Engineer: The target is a CopG family transcriptional regulator from Gammaproteobacteria: MKRLKCLLSALLLASSMTTVAGEAAADKEMTVYRSPTCGCCGKWIAHVKHNHFAIKDIVSDDMQAVKQKFGVPSELSSCHTAIVDGYVIEGHVPAADIEKLLKTKPNVVGISAPGMPMGSPGMEMGGRQDDYTVVSFDKDGKAQVFSEHKAGQ

The starting antibody Fv, with heavy (HC) and light (LC) chains each numbered sequentially, is: VH: EVQLVQSGAEVKKPGDSLKISCKGSGYTFTDYYIGWVRQKPGKGLEWMGIIFPKFLIKRYSPSSLGQVSISVDKSISTAYLQWSSLKASDTAMYYCARAKSVKSKGRFSWFEDYWGQGTLVTVSS VL: QSVLTQPPSVSAAPGQKVTISCSGSNSYIGLGYVSWYQQLPETAPKLLIYENNKRFSGIPDRFSGSKSGTSATLGITGLQTGDEADYYCGTVDVNTNDAVFGTGTKVTVL

Computed backbone of the complex, before any changes:
């Protein structure tokens, strides 16, 4: 009687251990919202996939509603909006800045590369690069410099 | 009084580089956008791009993206428009303008409230 | 194809009224904020109207703006010889944040 109950309990634990082991190998999930007409988003998605994010790609006909729902200030908006670990990633943000955000866990809503800065990931226009800034924003829409990207760096 | 003073007229050849300037005064330079507007001979106004100096937020028109670079030097309240290689089709009047944002009910828009005098760029072989 | 379409020209005698239309999409005009600019000959543009119907500082009240559906209108009453200029509408697309100017309208005072 005790041996049969212990064997059944061991089988249930073995099943639980096999399901837990599977999750430890997964890339961190990122949900990306984009319009049907966003031509540059694909290159950025490839950049973040290369940097170990698993992408859930959602096409939306109403990106304004998506940005309002996630608290993206309109002046900091870009072509696409992504969510990872409860943080908002707005636009063509370099994977290194996303990694810095997730490591430091600041008290912000998210970070943005507003517009489509030339030379940002997915915006490599014939090797040209502008200086640009990634900004953080809080629940009140207050922005601060998060990182600076100089041309040729 | 708000003023935008642009650099003088330029006569260039195809393939030349060029950087034209727009110096703002009479306001807090980092609180407003600066836009660049092109007007080809006998044609209308064409928006090229806009920059917010405080955070280097840049937006380019589809026709300007990859063709020009917009930048600022905040220490001297100056915006720039720059070409690495001019074409004859770049012959135009170039205006800078201060832009004020419209922030109403989650919509982002702007309008150009004060304009520079223009910089005439002539590119001929 | 221009995003914002204006008539190429309008004309009237001094003292009369002219109207200038600006037609576009819902994302540029219907949901957008329309501005109007005057460009006198050989000069930089000057802001007349912003946020559809607000006059900029120093602009006389004979200039007015309105918007209905996907069409915006600049009205000029009491037309003066000094109003002979090119007039442009401008707006920003609410979805892409791309800005555009209209095709422009030449006002001639007869």

Analyst: Every structure and outcome here is a model's prediction, not a laboratory measurement.

Engineer: What do HC K58R and R107L do? HC Lys58, in CDR-H2, forms a salt bridge with target Asp130 and hydrogen-bonds to the Asp131 backbone. HC Arg107, in CDR-H3, grazes target Gln64 and Ser74.

Analyst: Predicted affinity rises, and this becomes the parent. HC Arg58 keeps both partners without the salt bridge, HC Leu107 has no lasting contact, and the HC framework loses contacts with target Met123 and Arg128. These losses don't explain the gain.

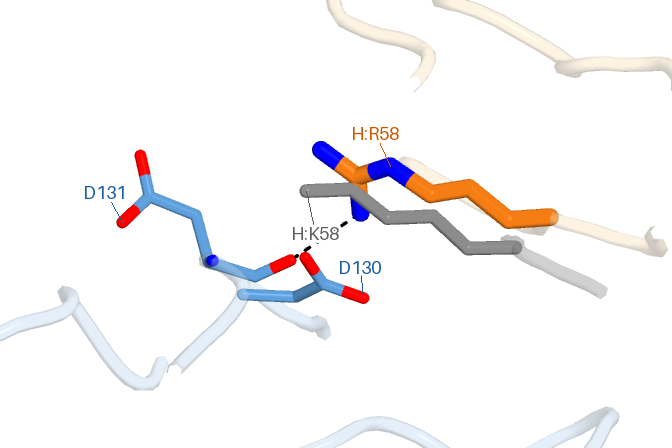
HC K58R beside target Asp130 and Asp131, with the old side chain gray, the new one orange and target residues blue. Dashes in these pictures mark polar contacts in a single prediction; only those that persist from model to model count as bonds in the text.

Engineer: What about reverting with HC L107R and adding LC D98L in CDR-L3? Neither old residue holds on to the target.

Analyst: The design is superior by the score, so both edits carry forward. HC Arg107 brushes target Ser74, while LC Leu98 finds no steady partner. A more positive binder may suit this acidic site, but neither edit is isolated.

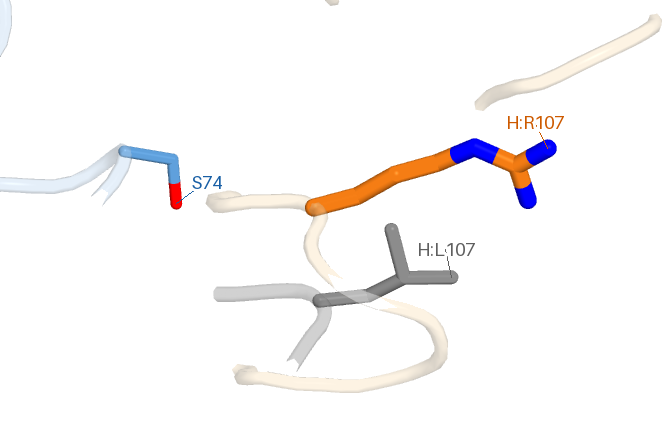
HC L107R near target Ser74.

Engineer: And HC K103I with R107M? The old CDR-H3 residues lightly touch target Glu75 and Ser74, respectively.

Analyst: Predicted affinity is about level, and the parent stays. Both replacements make the same faint contacts, suggesting neither charge is essential in this pose.

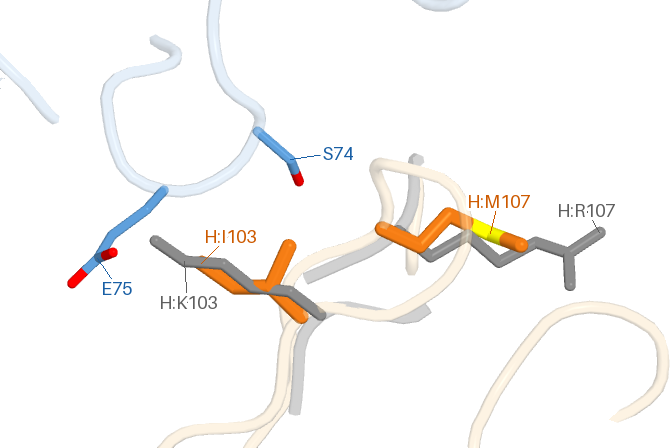
HC K103I and R107M near target Ser74 and Glu75.

Engineer: Next are HC F55V and LC V94G. HC Phe55, in CDR-H2, rests against target Val135, Ala143, Gln144 and Val145, with its backbone bonded to Thr133. LC Val94 skims target Gln64.

Analyst: This design is less likely to bind, by the model. HC Val55 keeps only target Thr133 and Val135, although the LC Gly94 backbone gains a hydrogen bond to target Gln64. Valine may be too small to cover this largely nonpolar patch, and glycine could also loosen CDR-L3.

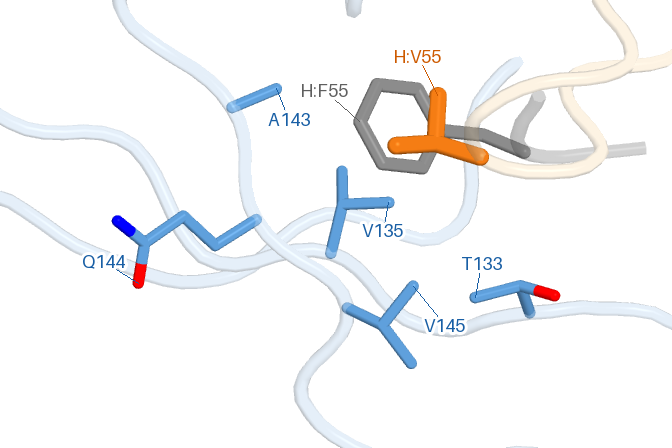
HC F55V with target Thr133, Val135, Ala143, Gln144 and Val145.

Engineer: How about HC R58K with LC N95L? HC Arg58 lies against target Asp130 and bonds to the Asp131 backbone, while LC Asn95 just reaches target Gln64.

Analyst: By the score it roughly ties, leaving the parent in place. HC Lys58 restores the salt bridge to target Asp130, and LC Leu95 remains peripheral. That bridge appears to offer little net benefit.

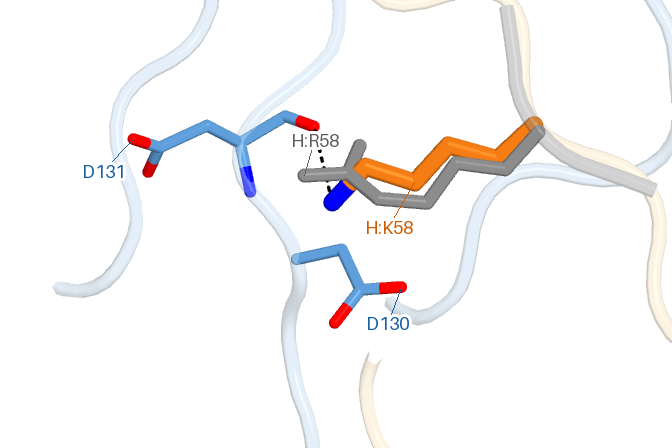
HC R58K beside target Asp130 and Asp131.

Engineer: What happens with HC F55W and R59K? HC Phe55 covers the patch around target Ala143, and HC Arg59 hydrogen-bonds to the backbone of target Glu75 and Ser77.

Analyst: Predicted affinity falls sharply. The binder shifts, with HC Trp55 retaining only target Ala143 and HC Lys59 lying against target Gly115 without either backbone bond. Lysine probably cannot replace arginine's broad array of hydrogen-bond donors, though tryptophan's bulk may contribute.

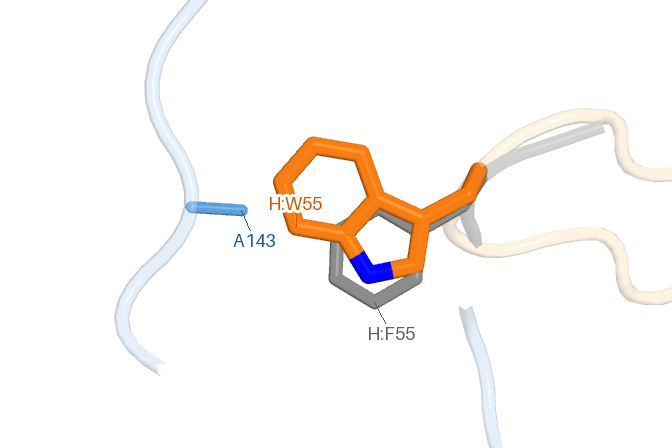
HC F55W near target Ala143, with the old binder laid onto the new pose.

Engineer: And HC R58D with F108G? HC Arg58 contacts target Asp130 and Asp131, and HC Phe108, in CDR-H3, leans on target Ser74 and Glu75.

Analyst: The model finds this far less likely to bind and cannot place it reliably, so new contacts are unknown. Repulsion from target Asp130 and lost aromatic packing are both plausible causes.

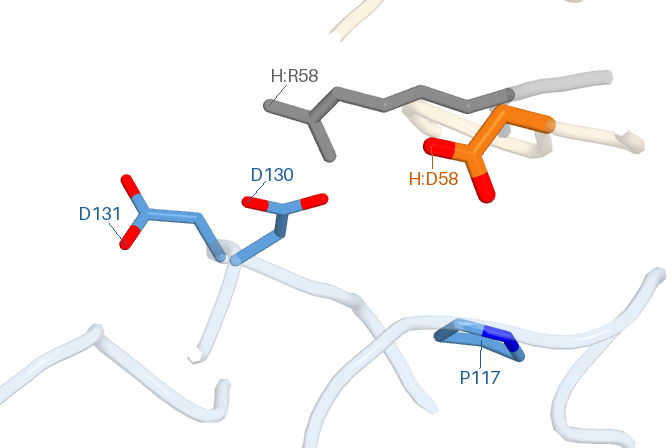
HC R58D with target Pro117, Asp130 and Asp131.

Engineer: What of HC Y33P and G106A? HC Tyr33, in CDR-H1, presses against and hydrogen-bonds to target Glu75. HC Gly106 grazes target Ser74.

Analyst: There is little change in predicted affinity, so the parent stands. Neither new residue keeps a steady contact, while HC Phe55 adds packing with target Thr133. The tyrosine's bond seems dispensable here.

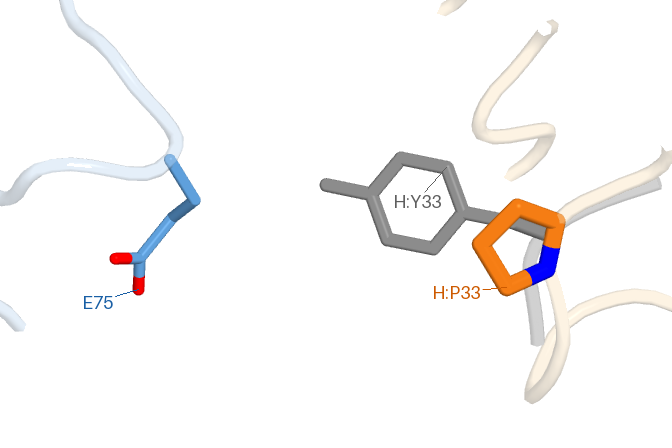
HC Y33P near target Glu75.

Engineer: Then HC G106L with LC N95S? The old residues have only glancing contacts, with target Ser74 and Gln64 respectively.

Analyst: The design is comparable by the score and isn't kept. The HC Leu106 backbone bonds to target Ser74, and LC Ser95 still only brushes target Gln64. Both positions look tolerant in this pose.

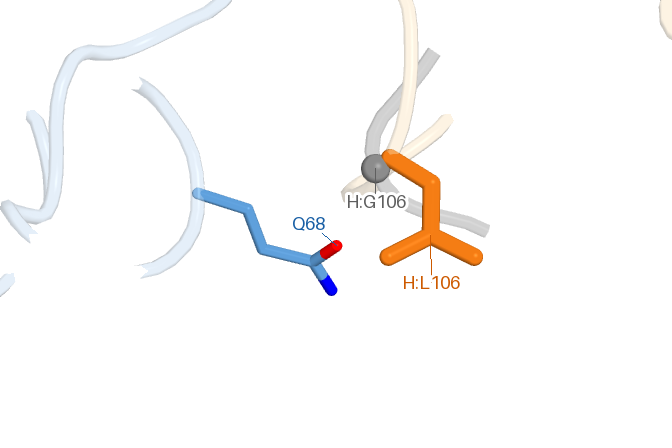
HC G106L near target Gln68.

Engineer: What follows from HC R58P and W110Y? HC Arg58 still meets target Asp130 and Asp131, while HC Trp110, in CDR-H3, has no stable target partner.

Analyst: Binding is more likely, by the model, and this is the new parent. HC Pro58 just reaches target Gly115 and HC Tyr110 has no lasting contact, but the binder repositions. HC Arg107 gains a salt bridge to target Asp62, HC Arg59 meets target Gly115, and HC Leu65 meets target Met123. HC Phe55 leaves target Thr133, Val135 and Gln144. Proline's restricted backbone may favor this arrangement, though the tyrosine could also matter.

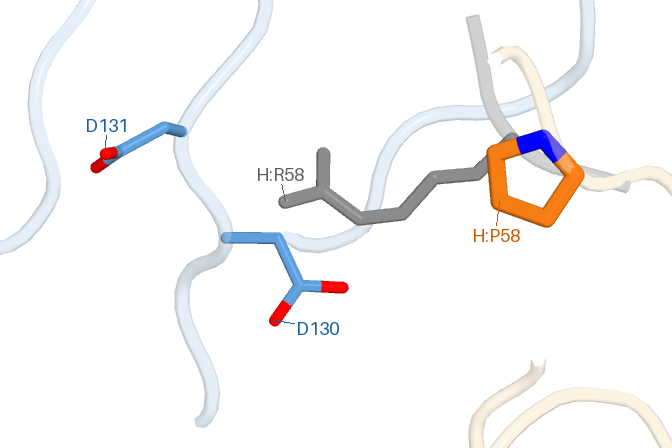
HC R58P with target Asp130 and Asp131.

Engineer: How do HC I57L and LC N95L fare? HC Ile57 sits against target Pro114. LC Asn95 now nestles against target Ser35 and Met63, hydrogen-bonding to the Asp62 and Met63 backbone.

Analyst: Predicted affinity falls steeply, and no dependable pose emerges. Leucine's side chain cannot make asparagine's hydrogen bonds, which may explain why LC N95L is tolerated in the earlier pose, where those bonds are absent. Altered branching at HC position 57 could also hurt.

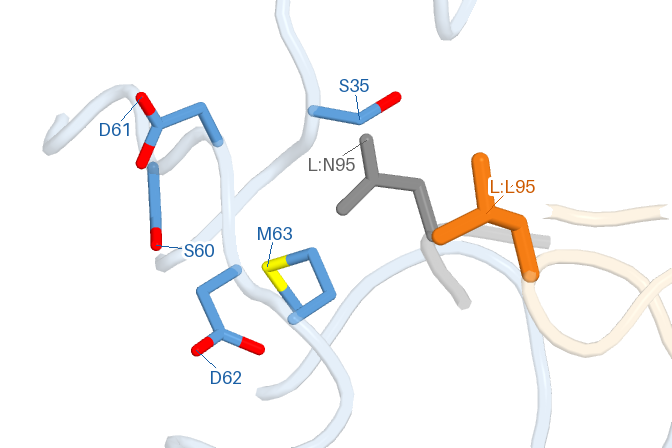
LC N95L with target Ser35 and Ser60 through Met63.

Engineer: And HC F55H with G106N? HC Phe55 now contacts target Leu76 and Ala143, and HC Gly106 skims target Gln68.

Analyst: It is about as likely to bind, by the model, and the parent remains. HC His55 keeps target Leu76, while HC Asn106 brushes target Gln64 and Gln68. A smaller ring apparently suffices in this pose.

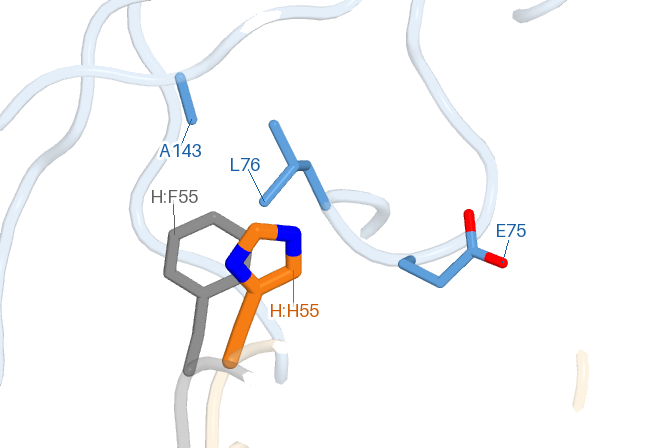
HC F55H with target Glu75, Leu76 and Ala143.

Engineer: What about HC F52Y and LC V94Y? HC Phe52, in CDR-H2, rests on target Glu75. LC Val94 lies against target Gln64, their backbones hydrogen-bonded.

Analyst: That design is far inferior by the score. HC Tyr52 hardly reaches target Glu75. LC Tyr94 keeps target Gln64 and bonds to Asp62, which loses its contacts with HC Arg107, LC Leu31 and LC Asn95. The bulky LC tyrosine may displace those partners, but either edit could be responsible.

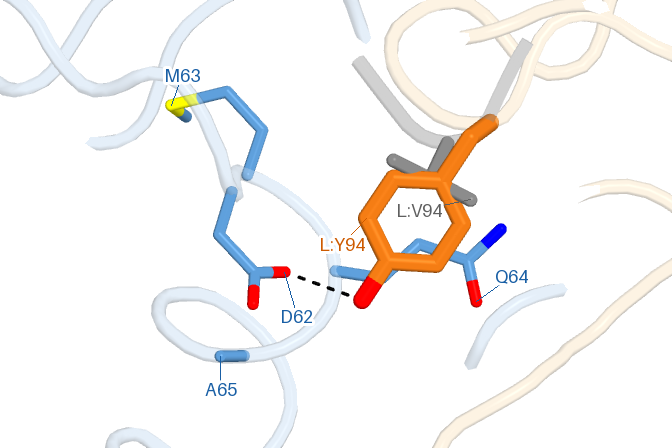
LC V94Y beside target Asp62 through Ala65.

Engineer: Take HC R59S with LC L31N. HC Arg59 bonds to the backbone of target Glu75 and Ser77 and covers Gly115. LC Leu31, in CDR-L1, leans on target Asp62.

Analyst: There is a large fall in predicted affinity. HC Ser59 merely grazes target Gly115, as LC Asn31 does target Asp62. Serine is probably too short for the backbone bonds, and the lost LC packing may add to the cost.

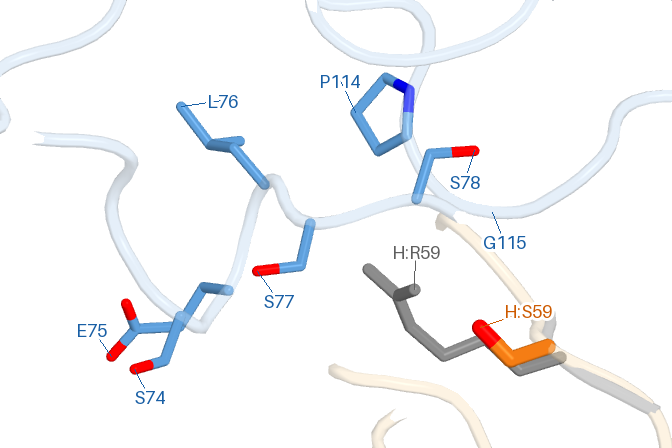
HC R59S with target Ser74 through Ser78, Pro114 and Gly115.

Engineer: And HC R59F with K103R? HC Arg59 has those same contacts, and HC Lys103 forms a salt bridge with target Glu75.

Analyst: By the score, it is inferior to the parent. HC Arg103 preserves the bridge. HC Phe59 lies against target Ser77 and Gly115 without the hydrogen bonds, and new contacts form with target Met116. Extra packing seems not to make up for those bonds.

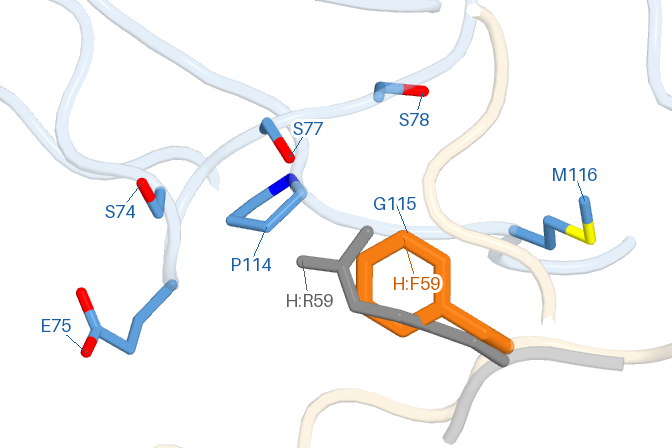
HC R59F with target Glu75, Ser77, Gly115 and Met116.

Engineer: Which design is best overall?

Analyst: The one carrying HC K58P, HC W110Y and LC D98L relative to the start. Its predicted affinity is far higher than the starting design's, and its interface is confidently modelled: VH: EVQLVQSGAEVKKPGDSLKISCKGSGYTFTDYYIGWVRQKPGKGLEWMGIIFPKFLIPRYSPSSLGQVSISVDKSISTAYLQWSSLKASDTAMYYCARAKSVKSKGRFSYFEDYWGQGTLVTVSS VL: QSVLTQPPSVSAAPGQKVTISCSGSNSYIGLGYVSWYQQLPETAPKLLIYENNKRFSGIPDRFSGSKSGTSATLGITGLQTGDEADYYCGTVDVNTNLAVFGTGTKVTVL

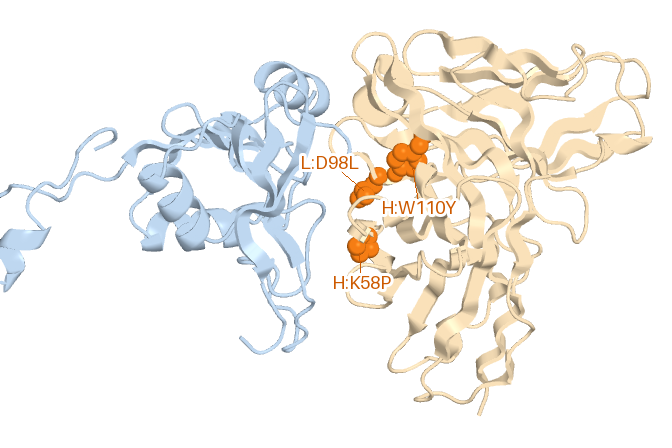
The final complex, with the target pale blue, the binder pale orange and side chains that differ from the start as orange spheres.

Engineer: What does this target want from a binder?

Analyst: The edits come in pairs, so individual preferences are inferences. The predictions most consistently favor HC Arg59 bonding to the backbone of target Glu75 and Ser77. Nearby, they favor keeping HC Phe52 on target Glu75, HC Ile57 on target Pro114 and HC Phe108 on target Ser74, with a modest ring at HC position 55 and proline at 58 alongside HC Tyr110.

Around target Asp62 through Gln64, they favor positively charged HC Arg107, nonpolar LC Leu31, compact LC Val94 and hydrogen-bonding LC Asn95. They disfavor designs with lysine, serine or phenylalanine at HC position 59, valine or tryptophan at 55, aspartate at 58 together with glycine at 108, and glycine or tyrosine at LC position 94. Once LC Asn95 engages the target backbone, they also argue against leucine there together with HC I57L.